Client: The target is an inosine monophosphate dehydrogenase-related protein from Oceanospirillaceae.

Target sequence: MLKVKDIIRRRITALTPEMGLKEAVDKITEAGVLGLPVVDEHGELQGFVSEQDCLTRLLTESYHCDSHITVADIMRKNPLHLSEDLTVFSAAQLMGSGKPKVFPITREGKFVGILTRGHVVQALAESLEACKAF

Starting nanobody, numbered sequentially along the chain: EVQLLESGGGLVQPGGSLRLSCAASGRISDLDLMAWFRQAPGKERELVSEILRSGFTLYADSVKGRFTISRDNSKNTLYLQMNSLKPEDTAVYYCNALRFAGGSTSYYWGQGTLVTVSS

Backbone model:
């Protein structure tokens, strides 16, 4: 039975609360995802920053040339997240309409990777291909 | 905050049955997922069964056909009916729940109940 921990993207650089907005934008863009988790020096999940959050703040602050905006200033605290111990099938149902497209994944509060809808779709499609009776 | 308390564990012979209960301090109809996990001595904790708010259920391959997860929303209790027990089912069984509320995820764990399958 596939678990979330079997399909997550682990090689991803999370944001830190002290990181500046420009650097955060660069990291999100470079990672090719719609947002990234914010993680403290102990590896614990603190927040989440989406491209939308960045865009909203950039539109507001571009006129003032404010270079002191940090991730901590814009992040969503206490974000939705999932445990790596969930089955992929349960995660798919929990990620339904109105939920984020990128979920931070944790093990006992520690950030261990991200799960996207794409990861879930691909994993389920591969399971279907392996099923002879389907 | 939801508190979970397991009961129903004990010593049973191979081929026997037990029913585990998990009493919740709050409404289980508000939980997005409930589950049973188990941990045998010297092993990692493993998923046994899940039930989602919708009623959809999942079972580990090792327990399919032998175990049945269910819940009673009026009693705020999750159950695990365990039939045809084997020595390899010996473990501490934990109740677990997940809730999405206020843009946040909360996980709840019980203290566990010991099941020993031995002659």
């Amino acid at each position: 039975m596939l678990k979330v921990k079997d399909i997550i993207r682990r090689r991803i650089t999370a944001l830190t609360p002290e990181m500046g907005l420009k650097e955060a934008v660069d990291k999100i863009t470079e990672a090719g995802v719609l947002g990234l988790p914010v993680v403290d020096e102990h590896g614990e999940l603190q927040g989440f920053v989406s491209e939308q959050d960045c865009l909203t703040r950039l539109l507001t602050e571009s006129y003032h040339c404010d270079s002191h905006i940090t991730v901590a200033d814009i992040m969503r605290k206490n974000p939705l997240h999932l445990s790596e111990d969930l089955t992929v099938f349960s995660a798919a149902q929990l990620m339904g309409s109105g939920k984020p497209k990128v979920f931070p994944i944790t093990r006992e509060g520690k950030f261990v990777g991200i799960l996207t809808r794409g990861h879930v779709v691909q994993a389920l499609a591969e399971s279907l291909e392996a099923c002879k009776a389907f | 905050e939801v508190q979970l308390l397991e009961s129903g564990g004990g010593l049973v012979q191979p081929g026997g049955s037990l029913r585990l209960s998990c009493a919740a301090s709050g409404r289980i109809s508000d939980l997005d997922l409930m589950a049973w996990f188990r941990q045998a001595p010297g092993k990692e904790r493993e998923l046994v069964s899940e039930i989602l708010r919708s009623g959809f259920t999942l079972y580990a391959d090792s327990v399919k056909g032998r175990f049945t997860i269910s819940r009673d929303n009026s009693k705020n209790t999750l159950y695990l009916q365990m039939n045809s027990l084997k020595p390899e089912d010996t473990a501490v069984y934990y109740c677990n729940a997940l809730r999405f509320a206020g843009g946040s995820t909360s996980y709840y764990w019980g203290q566990g109940t010991l099941v020993t399958v031995s002659s």

Consultant: All structures and outcomes here come from computational predictions of the binding interface, not from measurement.

Client: The first trial is E50S/L58R in the nanobody's CDR2. What happens?

Consultant: Predicted binding is weaker. The pair removes a negative charge and adds a positive one, but neither this variant nor the starting design has a reliable placement on the target, so contacts cannot explain the difference. The starting design remains the current lead.

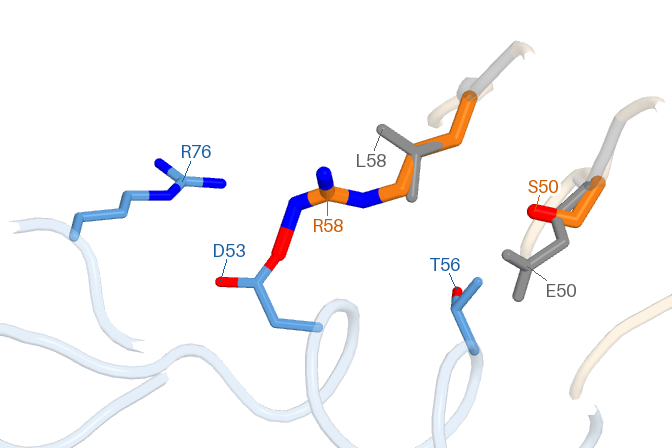
L58R/E50S near target D53, T56 and R76, with the old binder laid onto the new pose, old side chains gray, new ones orange and target residues blue. Here and below, any dashes link polar atoms that lie close in one sampled model; the text goes by what most predictions agree on, which may be fewer bonds.

Client: What about G103R/Y107R in CDR3?

Consultant: It comes out behind in the prediction and is dropped. Two long, positive side chains replace a flexible glycine and an aromatic ring, and the binding position stays uncertain.

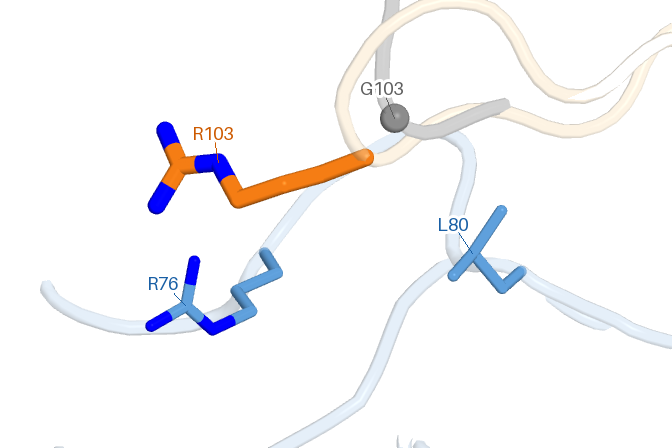
G103R with target R76 and L80.

Client: And F56W in CDR2?

Consultant: That variant is less likely to bind, by the model. Enlarging the ring yields no dependable pose, so I cannot tie the setback to a contact.

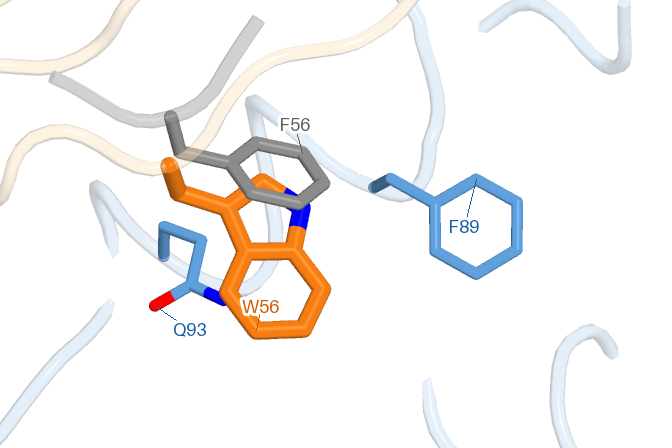
F56W with target F89 and Q93.

Client: How does T105Q in CDR3 fare?

Consultant: It is predicted to diminish binding. Glutamine is longer and more flexible than threonine, but with the interface still unresolved, the cause is unclear. We keep the starting design.

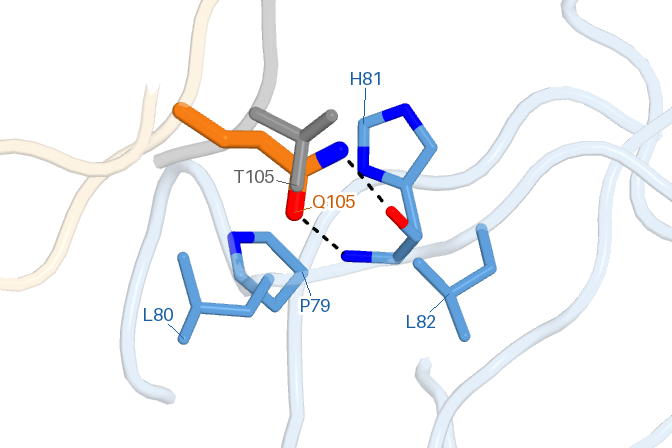
T105Q with target P79, L80, H81 and L82.

Client: Next is F56M/Y107F, spanning CDR2 and CDR3.

Consultant: The pair is predicted to be advantageous and becomes the current lead. A credible pose now emerges, with the nanobody's M56 against target F89 and Q93, and its F107 against target H81, L82 and S83. Methionine may mold to its neighbors more easily than a rigid ring, while phenylalanine has no hydroxyl needing a hydrogen-bond partner. Either mutation, or both, could be responsible.

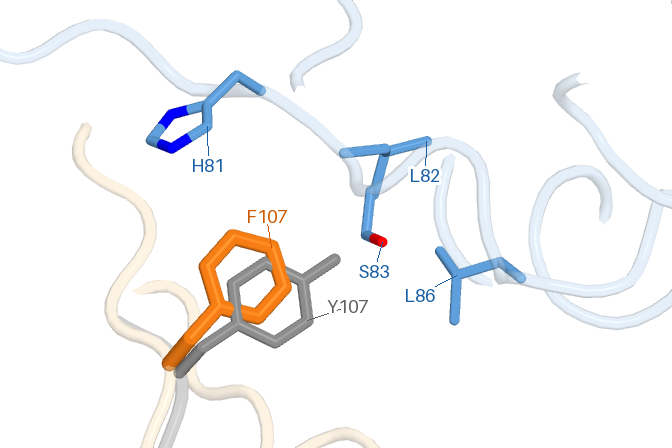
Y107F with target H81, L82, S83 and L86.

Client: What does L52T/S104H do to that design?

Consultant: Predicted binding is much weaker, so it is discarded. In the current lead, L52 in CDR2 lies along the target helix at S90, Q93 and L94, and S104 in CDR3 meets target N78. The variant has no trustworthy pose. Threonine may cover the helix less well, or histidine may crowd the loop around N78.

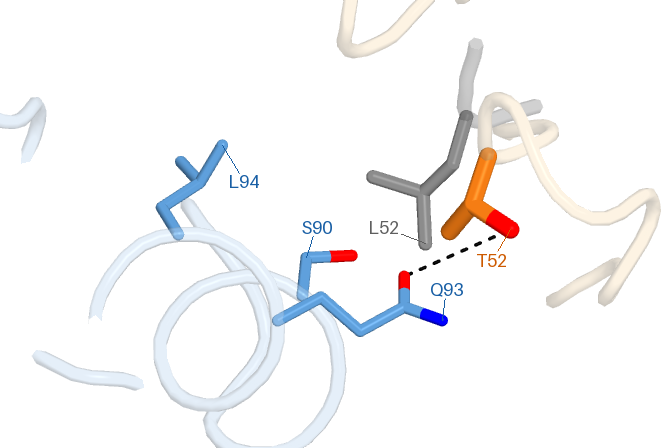
L52T with target S90, Q93 and L94.

Client: And L58V alone, in CDR2?

Consultant: It comes out far ahead in the prediction and is the new current lead. Leucine touches target T87, F89 and S90, whereas valine keeps only T87 and F89. Meanwhile, the nanobody's E50 gains contact with T87 and a hydrogen bond to its backbone. I infer that the shorter side chain lets CDR2 settle where E50 can engage. Giving up one contact can make room for a more useful one.

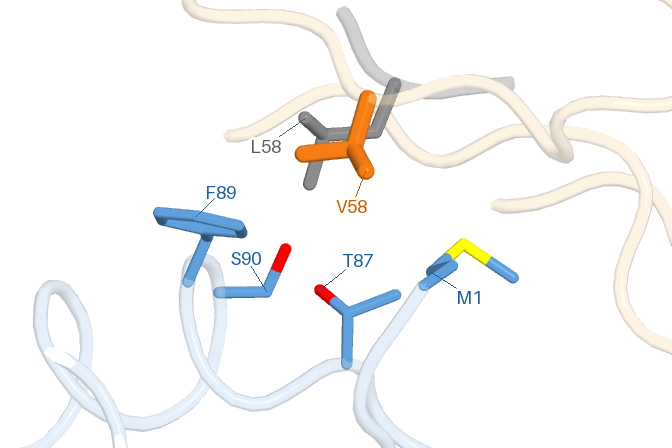
L58V with target M1, T87, F89 and S90.

Client: What comes of Y59M/S104T?

Consultant: It is predicted to boost binding, and both mutations carry forward. Position 59 in CDR2 only grazes target M1, before and after. In CDR3, both S104 and T104 rest against target N78 and hydrogen-bond to its backbone. Threonine's extra methyl might steady the loop, but the contacts at these positions are unchanged and do not explain the gain.

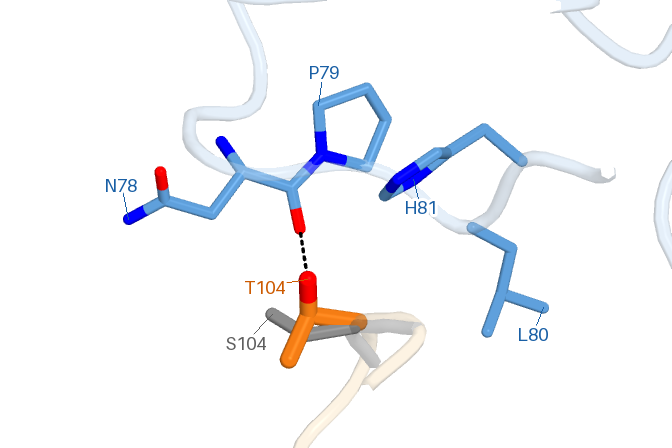
S104T with target N78, P79, L80 and H81.

Client: How about L98I/F107L, both in CDR3?

Consultant: The pair is predicted to be highly damaging and is set aside. Nanobody residue 98 shifts from target L94 to L86. At 107, the ring's contacts with target L82 and S83 vanish, and leucine finds no lasting partner. Both replacements are hydrophobic, so shape and reach seem to matter, though I cannot divide the blame.

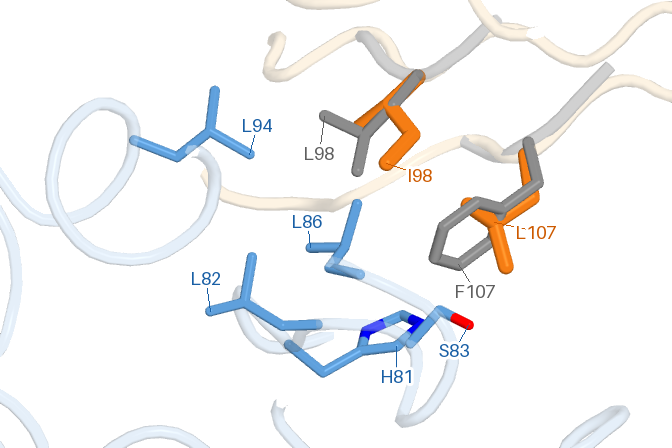
L98I/F107L with target H81, L82, S83, L86 and L94.

Client: Now L33F/T104F, in CDR1 and CDR3?

Consultant: This variant is far less likely to bind, by the model. The current lead's L33 nestles against target L86, and its T104 bonds to the backbone of target N78. With both phenylalanines, the placement becomes unreliable. Either ring could be too bulky, and the one at 104 also removes a hydroxyl.

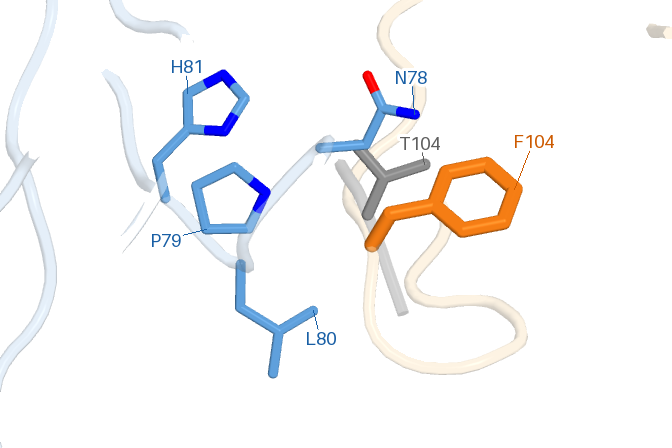
T104F with target N78, P79, L80 and H81.

Client: What is the prediction for E50N/V58H?

Consultant: It falls far behind. In the current lead, E50 hydrogen-bonds to the backbone of target T87 and to the side chains of T87 and S90, while V58 now sits against target M1 and F89. The variant no longer docks convincingly. Asparagine is shorter than glutamate and uncharged, and histidine is larger and more polar than valine, so either could upset this patch.

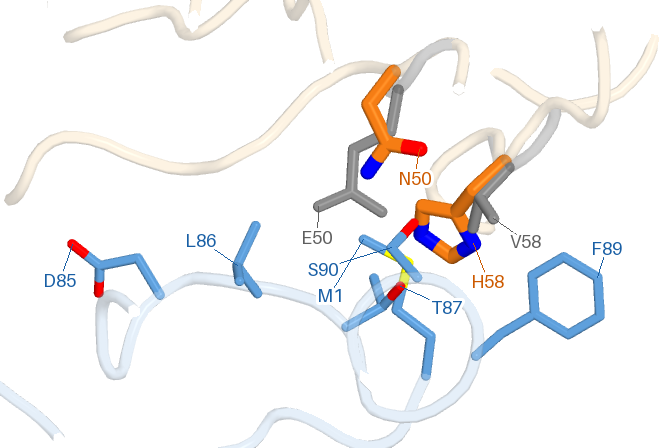
E50N/V58H laid onto the earlier design's pose, with target M1, T87, F89 and S90.

Client: And F100M in CDR3?

Consultant: It is predicted to be tolerated, with essentially no change. The nanobody's F100 contacts target L80, L82, L94 and K99, and methionine keeps all but L82. Elsewhere, nanobody D61 gains a hydrogen bond to the backbone of target M1. This largely hydrophobic patch apparently accepts a flexible chain as well as a ring. With no clear gain, F100 stays.

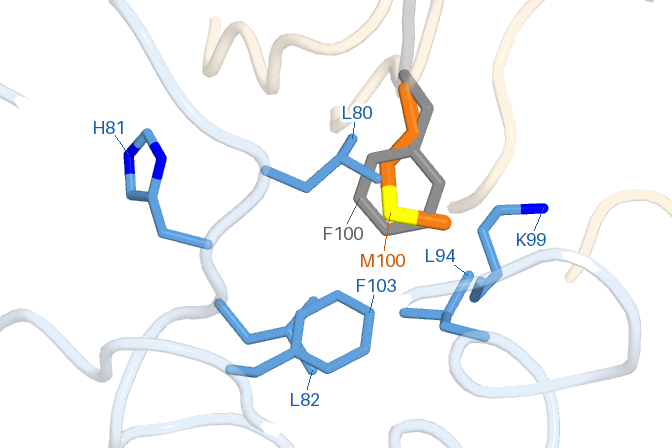
F100M with target L80, H81, L82, L94, K99 and F103.

Client: Where does E50Y/T104E land?

Consultant: Far behind the current lead in the prediction. It replaces the nanobody residues bonded to target T87 and S90 on one side and N78 on the other, and no reliable pose survives. Tyrosine may be too large for glutamate's place. Glutamate at 104, for its part, cannot donate a hydrogen bond as threonine can.

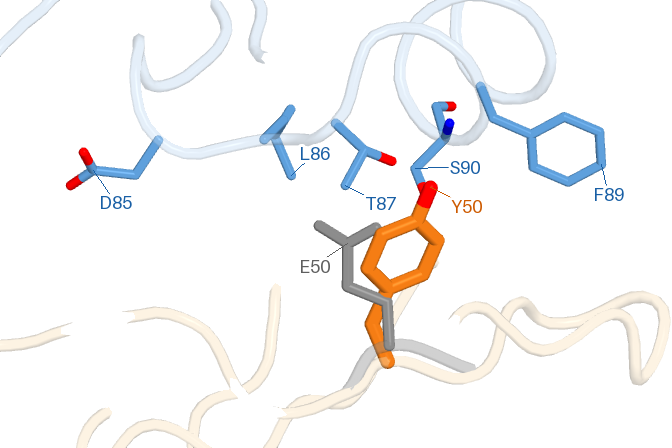
E50Y laid onto the earlier design's pose, with target L86, T87, F89 and S90.

Client: What about E50Q by itself?

Consultant: It is predicted to diminish binding sharply. The pose in which the nanobody's E50 bonds to target T87 and S90 is no longer supported. Glutamine is almost the same size, but swaps a charged carboxylate for a neutral amide. That suggests the site needs strong acceptors for the target's hydroxyls and backbone NH. This trial isolates position 50, and it fits the setbacks in pairs containing serine, asparagine or tyrosine there.

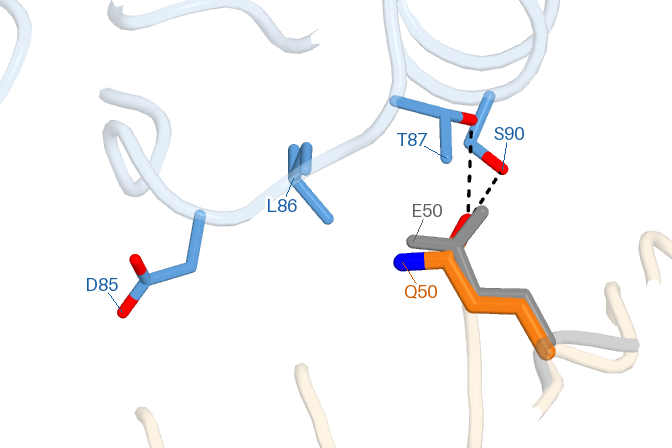
E50Q with target D85, L86, T87 and S90.

Client: How does T105L/F107H compare?

Consultant: Predicted binding is much weaker. The current lead's T105 leans on target H81 and hydrogen-bonds to its backbone, with F107 alongside at target L82 and S83. The variant's position is uncertain. Leucine has no hydroxyl to offer, and histidine makes the ring smaller and more polar, so both are plausible causes.

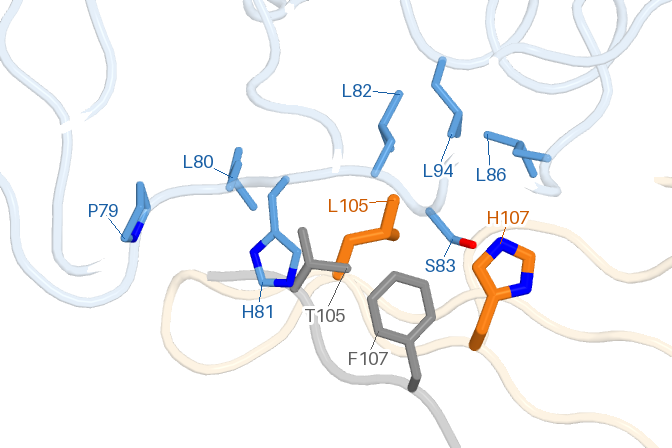
T105L/F107H with target H81, L82, S83 and L86.

Client: And D32V/T105N, in CDR1 and CDR3?

Consultant: That pair is predicted to be very damaging. The nanobody's D32 only brushes target L94, while T105 holds the bond to target H81, and the model cannot place the variant with confidence. Asparagine, like the earlier glutamine, is polar but lacks threonine's compact branched shape. Still, D32V could be disturbing CDR1 itself.

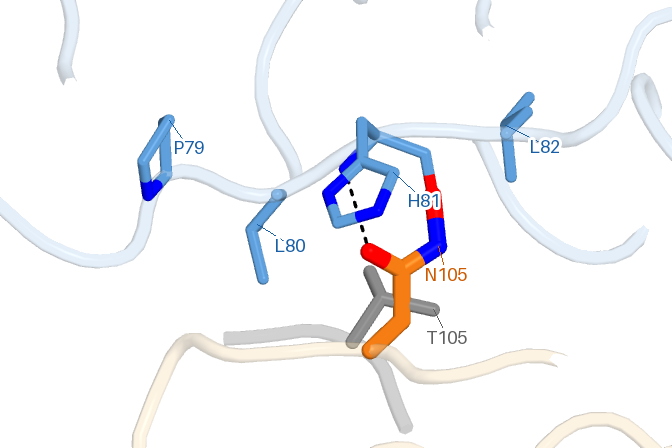
T105N with target P79, L80, H81 and L82.

Client: What happens with V58A/F107E?

Consultant: The variant is much less likely to bind, by the model, and has no settled pose. Alanine may be too short to replace valine against target M1 and F89. Glutamate puts a charge where phenylalanine meets target L82 and S83. Shrinking position 58 may have a limit, but this pair cannot establish it.

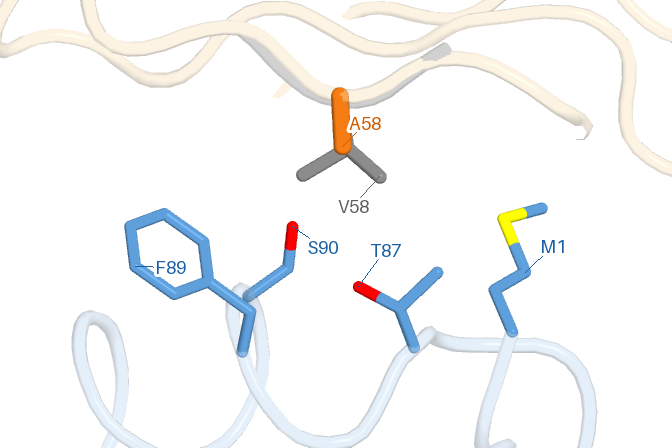
V58A laid onto the earlier design's pose, with target M1, T87, F89 and S90.

Client: And L98M in CDR3?

Consultant: Predicted binding is about the same. Methionine preserves leucine's contact with target L94, although the nanobody's M56 and V58 both lose touch with target F89. Another hydrophobic chain evidently fits here without offering an advantage, so L98 stays.

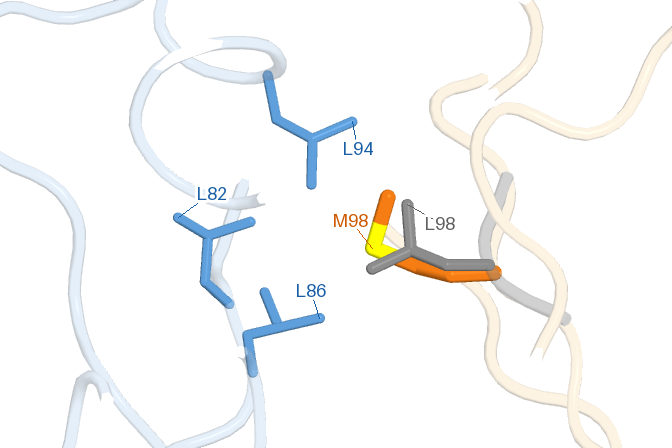
L98M with target L82, L86 and L94.

Client: Which design is best overall, and what does this target want?

Consultant: The best carries F56M/L58V/Y59M/S104T/Y107F. It comes out far ahead of the start in the prediction, with a confidently modelled interface.

Its sequence: EVQLLESGGGLVQPGGSLRLSCAASGRISDLDLMAWFRQAPGKERELVSEILRSGMTVMADSVKGRFTISRDNSKNTLYLQMNSLKPEDTAVYYCNALRFAGGTTSFYWGQGTLVTVSS

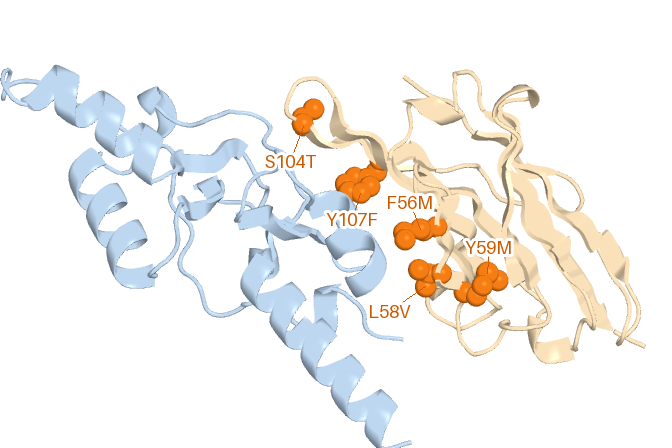
The whole final complex, with the target pale blue, the binder pale orange and side chains that differ from the start as orange spheres.

Consultant: In CDR2, the predictions favor glutamate at 50 for hydrogen bonds to target T87 and S90, with compact valine at 58 beside target M1 and F89. Single mutations support both choices. Hydrophobic L52 and M56 cover the target helix from F89 to L94.

In CDR3, they favor small hydroxyl-bearing residues at 104 and 105, threonines in the best design, bonded to the backbones of target N78 and H81. The nanobody's G103 adds a backbone-to-backbone bond with target L80. Phenylalanine is preferred at 107, against target L82 and S83. Positions 98 and 100 suit hydrophobic side chains near target L94, and each tolerates methionine. Nanobody L33 and framework residues F37 and L47 complete the interface at target L86, D85 and K3, respectively.

The predictions argue against replacing E50, even with glutamine, and against bulkier residues at 58, 104 or 105. They also disfavor polar, charged or smaller substitutes for F107. Much of that evidence comes from paired mutations, so the warning about E50 is the firmest.